The starting design was a 67-residue helical minibinder set against the TIR domain of human interleukin-1 receptor type 1. All structures and binding outcomes described here were computed, not measured.

Target sequence: KTYDAYILYPKTVGEGSTSDCDIFVFKVLPEVLEKQCGYKLFIYGRDDYVGEDIVEVINENVKKSRRLIIILVRETSGFSWLGGSSEEQIAMYNALVQDGIKVVLLELEKIQDYEKMPESIKFIKQKHGAIRWSGDFTQGPQSAKTRFWKNVRYHM

Starting binder sequence: GPEPIDFTGYTPEEIDEVLKRNSPKMSKKELYEYFKRNIALMIKKGMSDEIRSAILEVFLFLHFKKQ

The two are predicted to dock like this:
Amino acid sequence: KTYDAYILYPKTVGEGSTSDCDIFVFKVLPEVLEKQCGYKLFIYGRDDYVGEDIVEVINENVKKSRRLIIILVRETSGFSWLGGSSEEQIAMYNALVQDGIKVVLLELEKIQDYEKMPESIKFIKQKHGAIRWSGDFTQGPQSAKTRFWKNVRYHM
Amino acid sequence: GPEPIDFTGYTPEEIDEVLKRNSPKMSKKELYEYFKRNIALMIKKGMSDEIRSAILEVFLFLHFKKQ
Repeated sequence: KTYDAYILYPKTVGEGSTSDCDIFVFKVLPEVLEKQCGYKLFIYGRDDYVGEDIVEVINENVKKSRRLIIILVRETSGFSWLGGSSEEQIAMYNALVQDGIKVVLLELEKIQDYEKMPESIKFIKQKHGAIRWSGDFTQGPQSAKTRFWKNVRYHM
Repeated sequence: GPEPIDFTGYTPEEIDEVLKRNSPKMSKKELYEYFKRNIALMIKKGMSDEIRSAILEVFLFLHFKKQ
């Protein structure tokens, strides 16, 4: 497979969490998983080609990935974690079901009421668990040897 | 396999119940084909965002359950 992980991250979240999620996805993940660990990630907004729409990106790149890492920042509705538009959501569903890609849940923030999460996300967490971030990634370099990152690497 | 269902007027809870009742013995391939037929009907009928979300959520759950 071309990529070790496709990073599925929220593009429309509350104002207070958007910049932290962007820092984690575009700075922290590459620094730790790519530079320190040698994994290869696909990140929409970084790795897509000019003129490529999101449906084309999903159709081409999810199947080339060993893992789907789902970034959770707060409680989500049933379809918002798949994407922002109907076409995007349907494309992501199709990509997920055709190849049996393994899913990793990565919680950037504490999810206060998990019972309100979509049944699909609750099932994934029950069956495979989730990895919750408990540090401060905005304040300096991160090390692949911390407990959090060792747990992430174990799921890769 | 089972016919796609026009969910116009259904609640998310009714959609969940019906889809789970109609799919219990489907293979992963059969479930995907049923999803495609239901989504095609949903688009043709112009179903609301709420109905679309409920359909996608149930099919996602069923897919992960079969993994």

The binder's third helix lay across a mostly helical surface, reaching from target Phe79 and Ser86 past Ile90 and Tyr93 to Phe123 and Ile124. Partway along it, binder Glu57 hydrogen-bonded to the backbone of target Glu119 and Ser120. The second helix leaned on target Tyr93 and Val97, and the first brought binder Asp16 and Lys20 near target Glu119. Each round mutated the parent, meaning the best binder so far.

Round 1 made S53I in the third helix, where the serine rested against target Phe79. When it was introduced, predicted binding weakened, and the parent was kept. The variant could not be placed reliably on the target. A bulky, branched side chain may fit poorly in the space beside that ring.

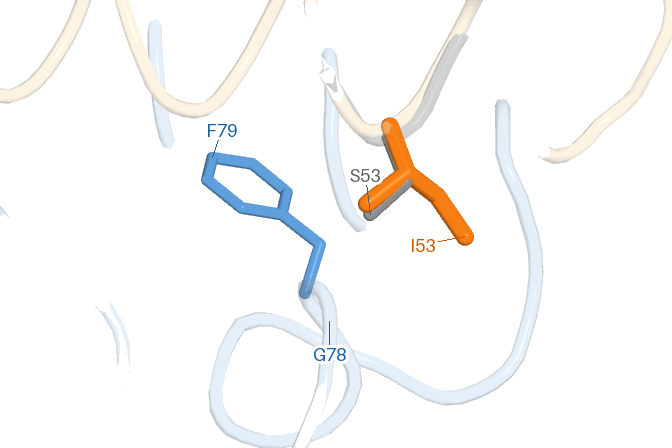
S53I near target Gly78 and Phe79, with the old side chain in gray, the new one in orange and target residues in blue. Each close-up shows one of several predicted models, with close polar atoms joined by dashes; some don't hold up in repeat predictions, and the text doesn't count them.

Round 2 combined R52Q/S53M/L56N. Binder Arg52 had hydrogen-bonded to target Ser86, while Ser53 and Leu56 touched target Phe79 and Ile90, respectively. When the set was modeled, the complex was strongly destabilized, and the mutations were dropped. No dependable pose emerged. Putting a polar amide against a hydrophobic surface could have been costly, as could enlarging position 53, but the effects were not separated.

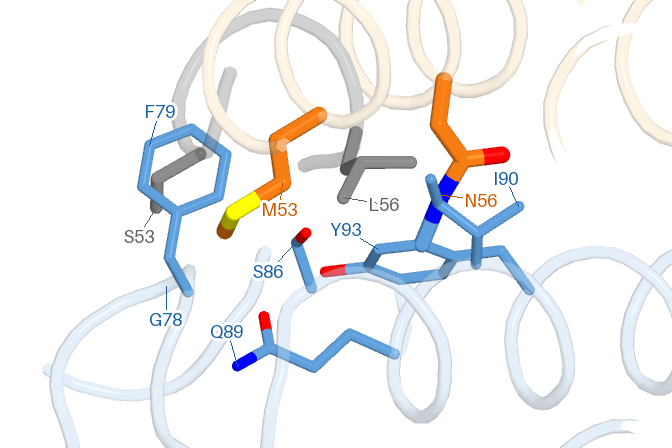
L56N and S53M with target Gly78, Phe79, Ser86, Gln89, Ile90 and Tyr93.

Round 3 tried Y32E/E57D/F61P. Binder Tyr32 had contacted target Tyr93, Asn94, Val97 and Gln98, Glu57 had held the backbone of target Glu119 and Ser120, and Phe61 had covered those residues and target Phe123. Binding was expected to hold, and the parent stayed. Binder Glu32 made no lasting contact, but Asp57 kept the hydrogen bonds and Pro61 met the same residues as the phenylalanine. New hydrogen bonds from binder Arg52 and the Ser53 backbone may have offset the losses.

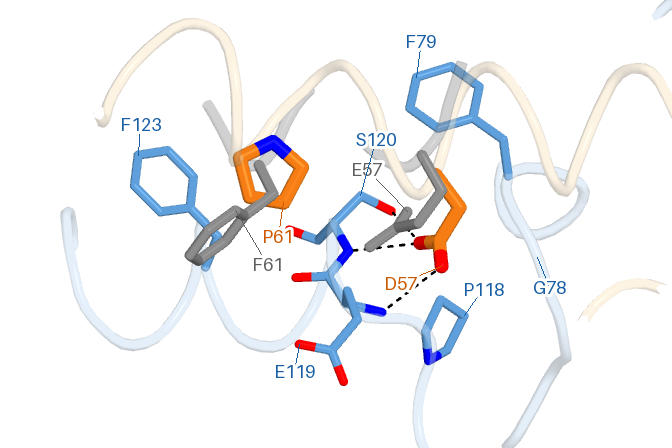
E57D and F61P beside target Pro118, Glu119, Ser120 and Phe123.

Round 4 replaced two aromatic rings through F35D/F64I. Binder Phe35 had lain on target Tyr93, and Phe64 among target Val103, Ser120, Phe123 and Ile124. With both mutations made, binding was predicted to be far poorer, so neither was kept. The binder's placement became uncertain. Burying a carboxylate is generally expensive, and isoleucine branches close to the helix backbone, so either change might have contributed.

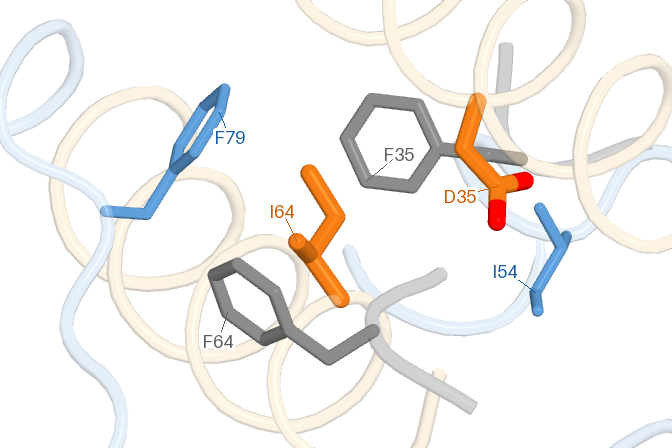
F64I and F35D, with the old binder laid onto the new pose and target Ile54 and Phe79 drawn.

Round 5 made I43Y in the second helix, where the isoleucine only grazed target Ile90. When it was introduced into the parent, predicted binding improved, and this variant became the parent. Binder Tyr43 had no persistent contact with the target, so the contacts did not explain the gain.

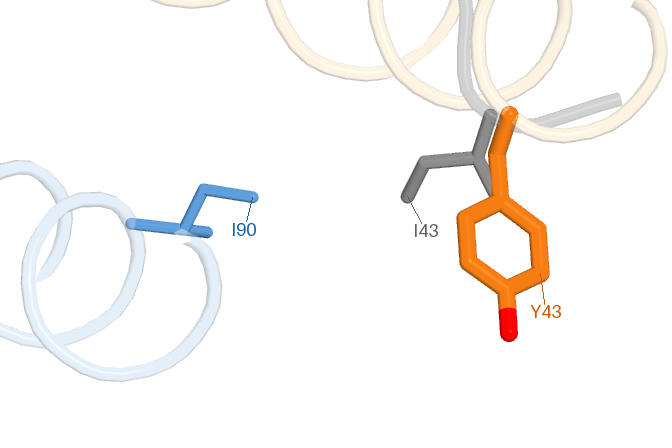
I43Y shown with target Ile90.

Round 6 paired E57L/F64I. Binder Glu57 had been hydrogen-bonded to target Glu119 and Ser120, and Phe64 had sat against target Val103, Phe123 and Ile124. The modeled complex was greatly destabilized, and the pair was discarded. There was no trustworthy pose to inspect, but a leucine side chain cannot make the glutamate's hydrogen bonds. Isoleucine at 64 had now featured in two large losses, though never alone.

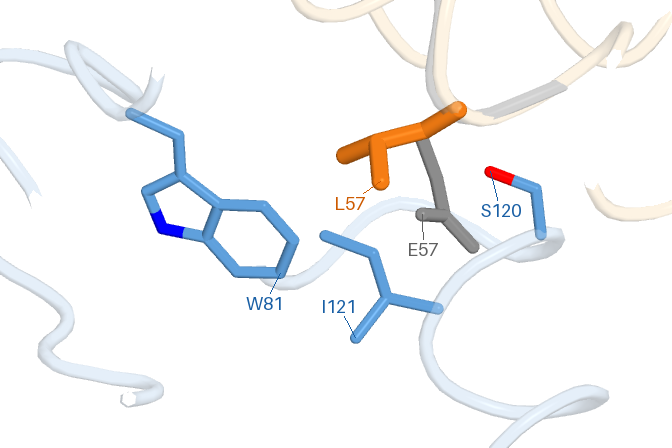
E57L, with the old binder laid onto the new pose and target Trp81, Ser120 and Ile121 drawn.

Round 7 tested F35R/A54T/F64L. Binder Phe35 had touched target Tyr93, Ala54 had no regular partner, and Phe64 occupied the patch around target Phe123. The model expected binding to fall, and the parent was retained. Binder Arg35 stayed on target Tyr93 and hydrogen-bonded to Asn94, while binder Tyr32 lost its hold on both. Binder Thr54 reached target Phe79, and Leu64 still met target Phe123 and Ile124. The arginine may have displaced its neighbor while bringing charge onto a largely nonpolar surface.

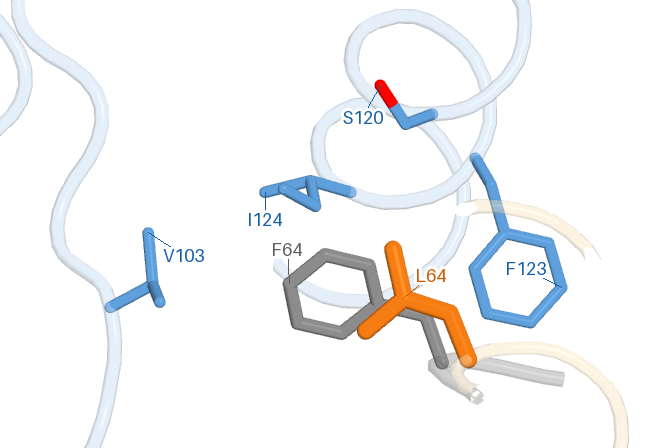
F64L among target Val103, Ser120, Phe123 and Ile124.

Round 8 made R52Q alone, replacing an arginine that hydrogen-bonded to target Ser86 and Gln89. Binding was predicted to be comparable, and the parent was unchanged. The glutamine kept the bond to target Ser86, and binder Ser53 picked up target Gln89. A positive charge therefore seemed unnecessary here, which pointed toward S53M or L56N as the trouble in round 2.

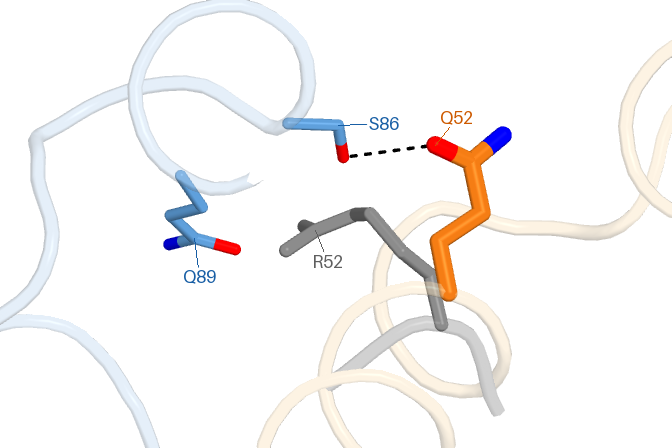
R52Q next to target Ser86 and Gln89.

Round 9 combined F35R/L56M/F61E. Binder Phe35 and Leu56 had shared target Tyr93, the leucine also touched target Ile90, and Phe61 had spanned target Glu119, Ser120 and Phe123. When these mutations entered the parent, predicted binding weakened sharply, and they were set aside. The variant found no well-defined position. Plausible causes included the arginine at 35 again and a new acid facing target Glu119.

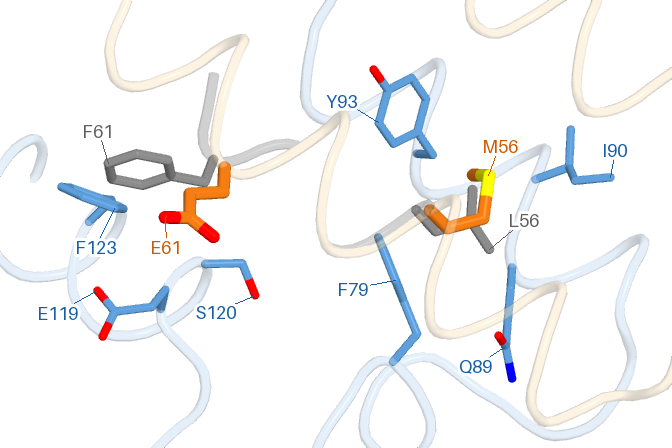
L56M and F61E with target Ile90, Tyr93, Glu119, Ser120 and Phe123.

Round 10 tried F35M/E57D/F64L, changing the residues that met target Tyr93, the Pro118 to Ser120 segment and the Phe123 patch, respectively. When the set was modeled, the complex was strongly stabilized, and all three were carried forward. Binder Met35 remained on target Tyr93, Asp57 preserved the hydrogen bonds, and Leu64 kept target Phe123 and Ile124. Such similar contacts did not account for so large a gain, and no single mutation could be credited. Since F64L was also present in round 7, that loss more likely came from its companions.

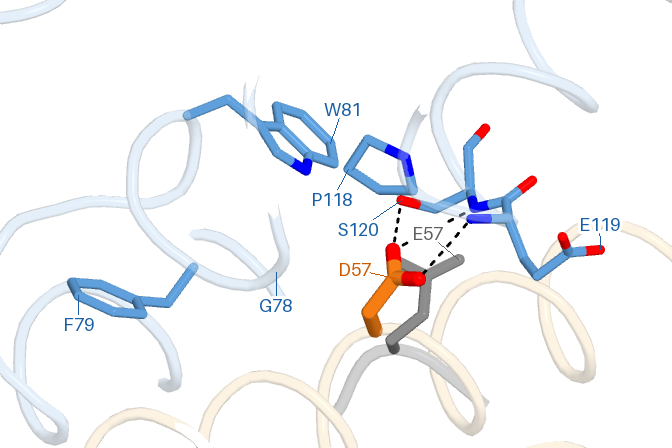
E57D with target Phe79, Trp81, Pro118, Glu119 and Ser120.

Round 11 made D16K/Y43L/V58M. Binder Asp16 had sat near the like charge of target Glu119, while Tyr43 and Val58 lacked steady partners. The model expected binding to rise slightly, and the variant became the parent. Binder Lys16 formed a salt bridge with target Glu119, Met58 packed against that same glutamate, and Leu43 brushed target Ser86. Replacing repulsion with attraction probably helped, perhaps only modestly because binder Lys20 gave up its own salt bridge.

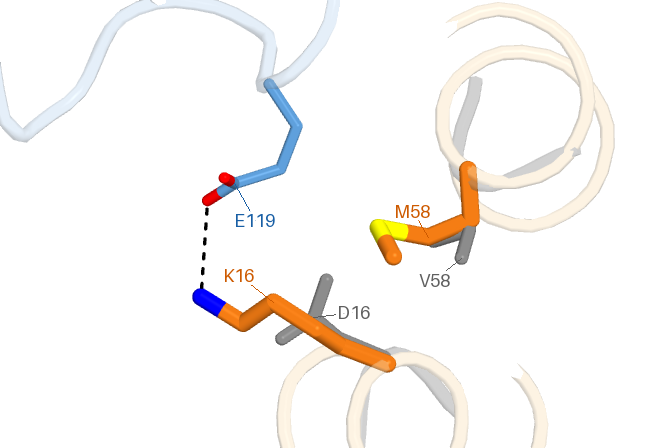
D16K and V58M around target Glu119.

Round 12 paired D49I/D57H. Binder Asp49 had made no consistent contact, whereas Asp57 was bonded to the backbone of target Glu119 and Ser120. With both changed, predicted binding was comparable, and the parent stayed. Binder Ile49 settled on target Ser85 and Ser86. Binder His57 lost the old backbone bonds but kept a bond to target Ser120, found the backbone of target Phe79 and touched Trp81 and Leu82 beside it. One set of interactions had apparently been traded for another.

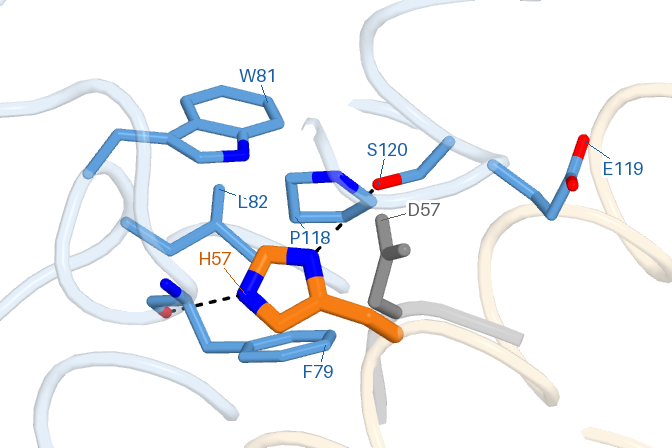
D57H amid target Phe79, Trp81, Leu82, Pro118, Glu119 and Ser120.

Round 13 tested I39Y/F61E/H63L. Binder Ile39 had skimmed target Ile90, Phe61 had covered target Glu119, Ser120 and Phe123, and His63 had rested on target Val97. When the set was introduced, predicted binding was greatly weakened, and it was not kept. The binder shifted, with Tyr39 against target Ser86, Glu87 and Ile90, and Leu63 still on target Val97. Binder Glu61 lost target Phe123 and sat near target Glu119, whose salt bridge to binder Lys16 disappeared. Repulsion between the acids would fit round 9 too, although the larger residue at 39 could also have moved the binder.

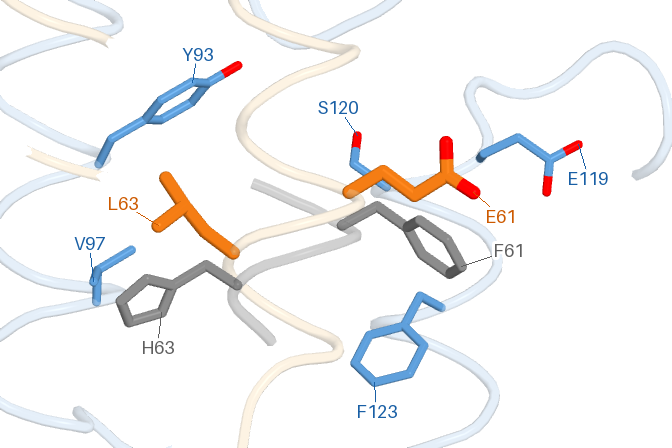
F61E and H63L with target Tyr93, Val97, Glu119, Ser120 and Phe123.

Round 14 made Y32L/H63Y. Binder Tyr32 had contacted target Tyr93 and hydrogen-bonded to Asn94, and binder His63 lay against target Val97. The modeled complex was slightly stabilized, and both mutations passed into the parent. Binder Tyr63 added a hydrogen bond to the backbone of target Val97, a residue that Leu32 only just reached. Binder Ile39 and Leu56 gained packing on target Tyr93, possibly because the smaller side chain at 32 let them settle closer.

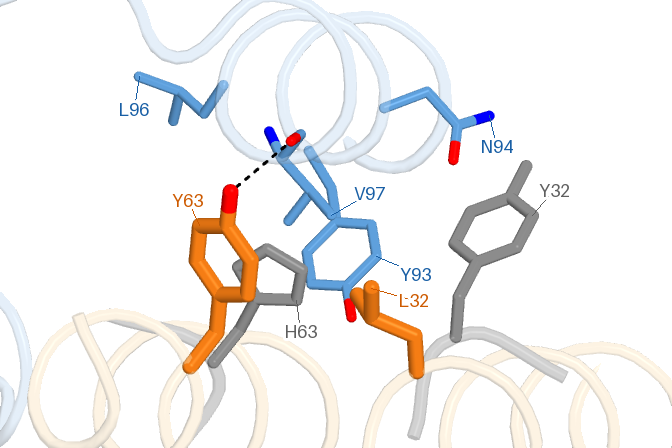
H63Y and Y32L near target Tyr93, Asn94, Leu96 and Val97.

Round 15 tried L56W, at a leucine nestled among target Leu82, Gln89, Ile90 and Tyr93. The model expected binding to fall steeply, and the leucine was retained. The tryptophan hydrogen-bonded to target Gln89 but lost Leu82. Elsewhere, binder Ile39 left target Tyr93 and binder Lys16 lost its salt bridge. The indole was probably too large for this hollow and disturbed the fit well beyond it.

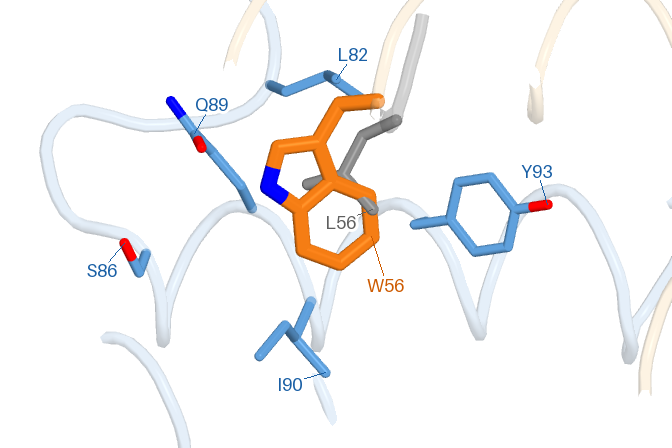
L56W among target Leu82, Ser86, Gln89, Ile90 and Tyr93.

Round 16 combined K16H/K20H/L60S. Binder Lys16 had paired with target Glu119, which Lys20 scarcely reached, and Leu60 had contacted target Trp81, Tyr93, Leu96 and Ser120. With these made, binding was predicted to be similar, and the parent stood. Binder His16 touched target Glu119 without a salt bridge, His20 had no stable contact, and Ser60 kept only target Leu96. A new salt bridge from binder Lys28 to target Asp99 may have compensated, but the contacts did not fully explain this tolerance.

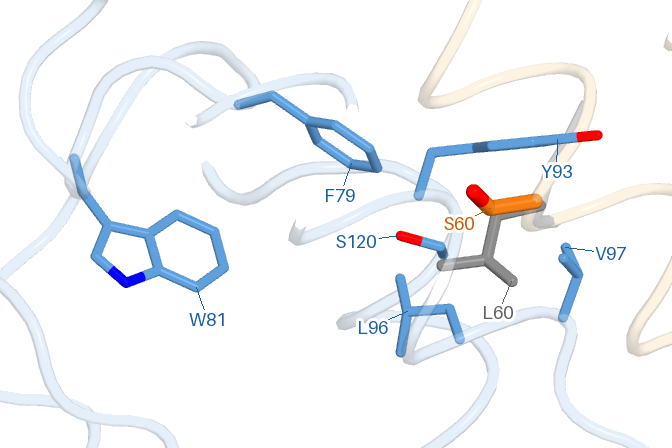
L60S with target Trp81, Tyr93, Leu96 and Ser120.

Round 17 made Y63H, reverting the tyrosine that hydrogen-bonded to the backbone of target Val97. When it was introduced, predicted binding was essentially unchanged, and the parent was kept. The histidine still lay on target Val97 without that bond. The bond thus seemed to matter little, suggesting that Y32L may have contributed to the slight gain in round 14.

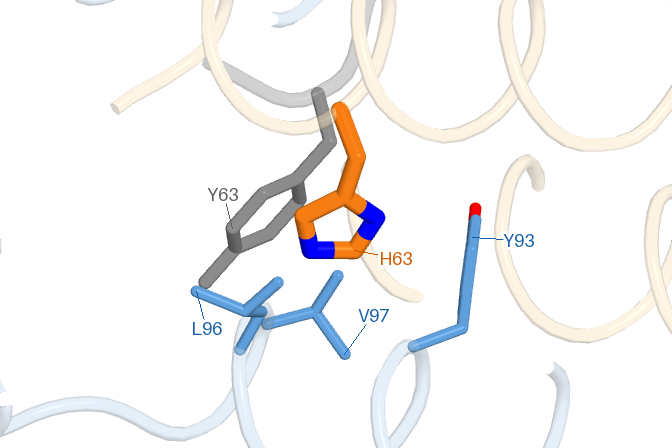
Y63H beside target Tyr93, Leu96 and Val97.

The best design overall came from round 14 and differed from the start by D16K/Y32L/F35M/I43L/E57D/V58M/H63Y/F64L. It ranked far above the start in predicted binding, and its interface was modeled with confidence.

Final binder sequence: GPEPIDFTGYTPEEIKEVLKRNSPKMSKKELLEYMKRNIALMLKKGMSDEIRSAILDMFLFLYLKKQ

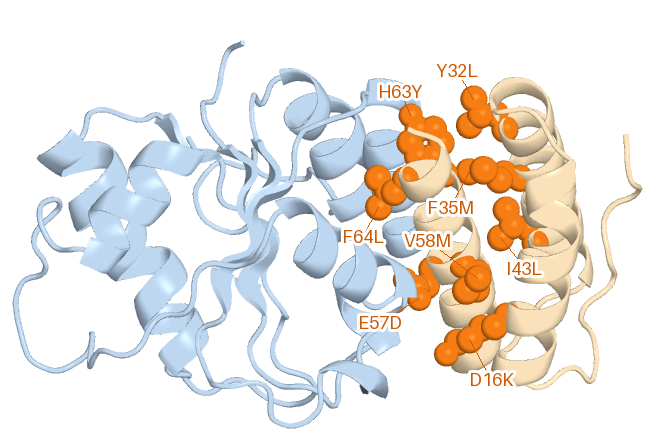
The whole final complex, with the target in pale blue, the binder in pale orange and side chains that differ from the start as orange spheres.

The predictions favored an interface carried by the binder's third helix, with moderately sized hydrophobic side chains: leucine at 56 against target Leu82, Ile90 and Tyr93, and leucine at 64 against target Phe123 and Ile124, supported from the second helix by methionine at 35 on target Tyr93 and Val97. They also favored a small serine at 53 beside target Phe79, a nonpolar ring at 61 and a hydrogen-bonding side chain at 57, where aspartate held the backbone of target Glu119 and Ser120. Lysine at 16 suited the nearby target acid, although its salt bridge appeared dispensable. Binder positions 32, 52, 60 and 63 were more forgiving.

The clearest things to avoid, each modeled alone, were tryptophan at 56 and isoleucine at 53. On the weaker evidence of combined mutations, the predictions also disfavored charge at 35, glutamate at 61, leucine at 57 and isoleucine at 64.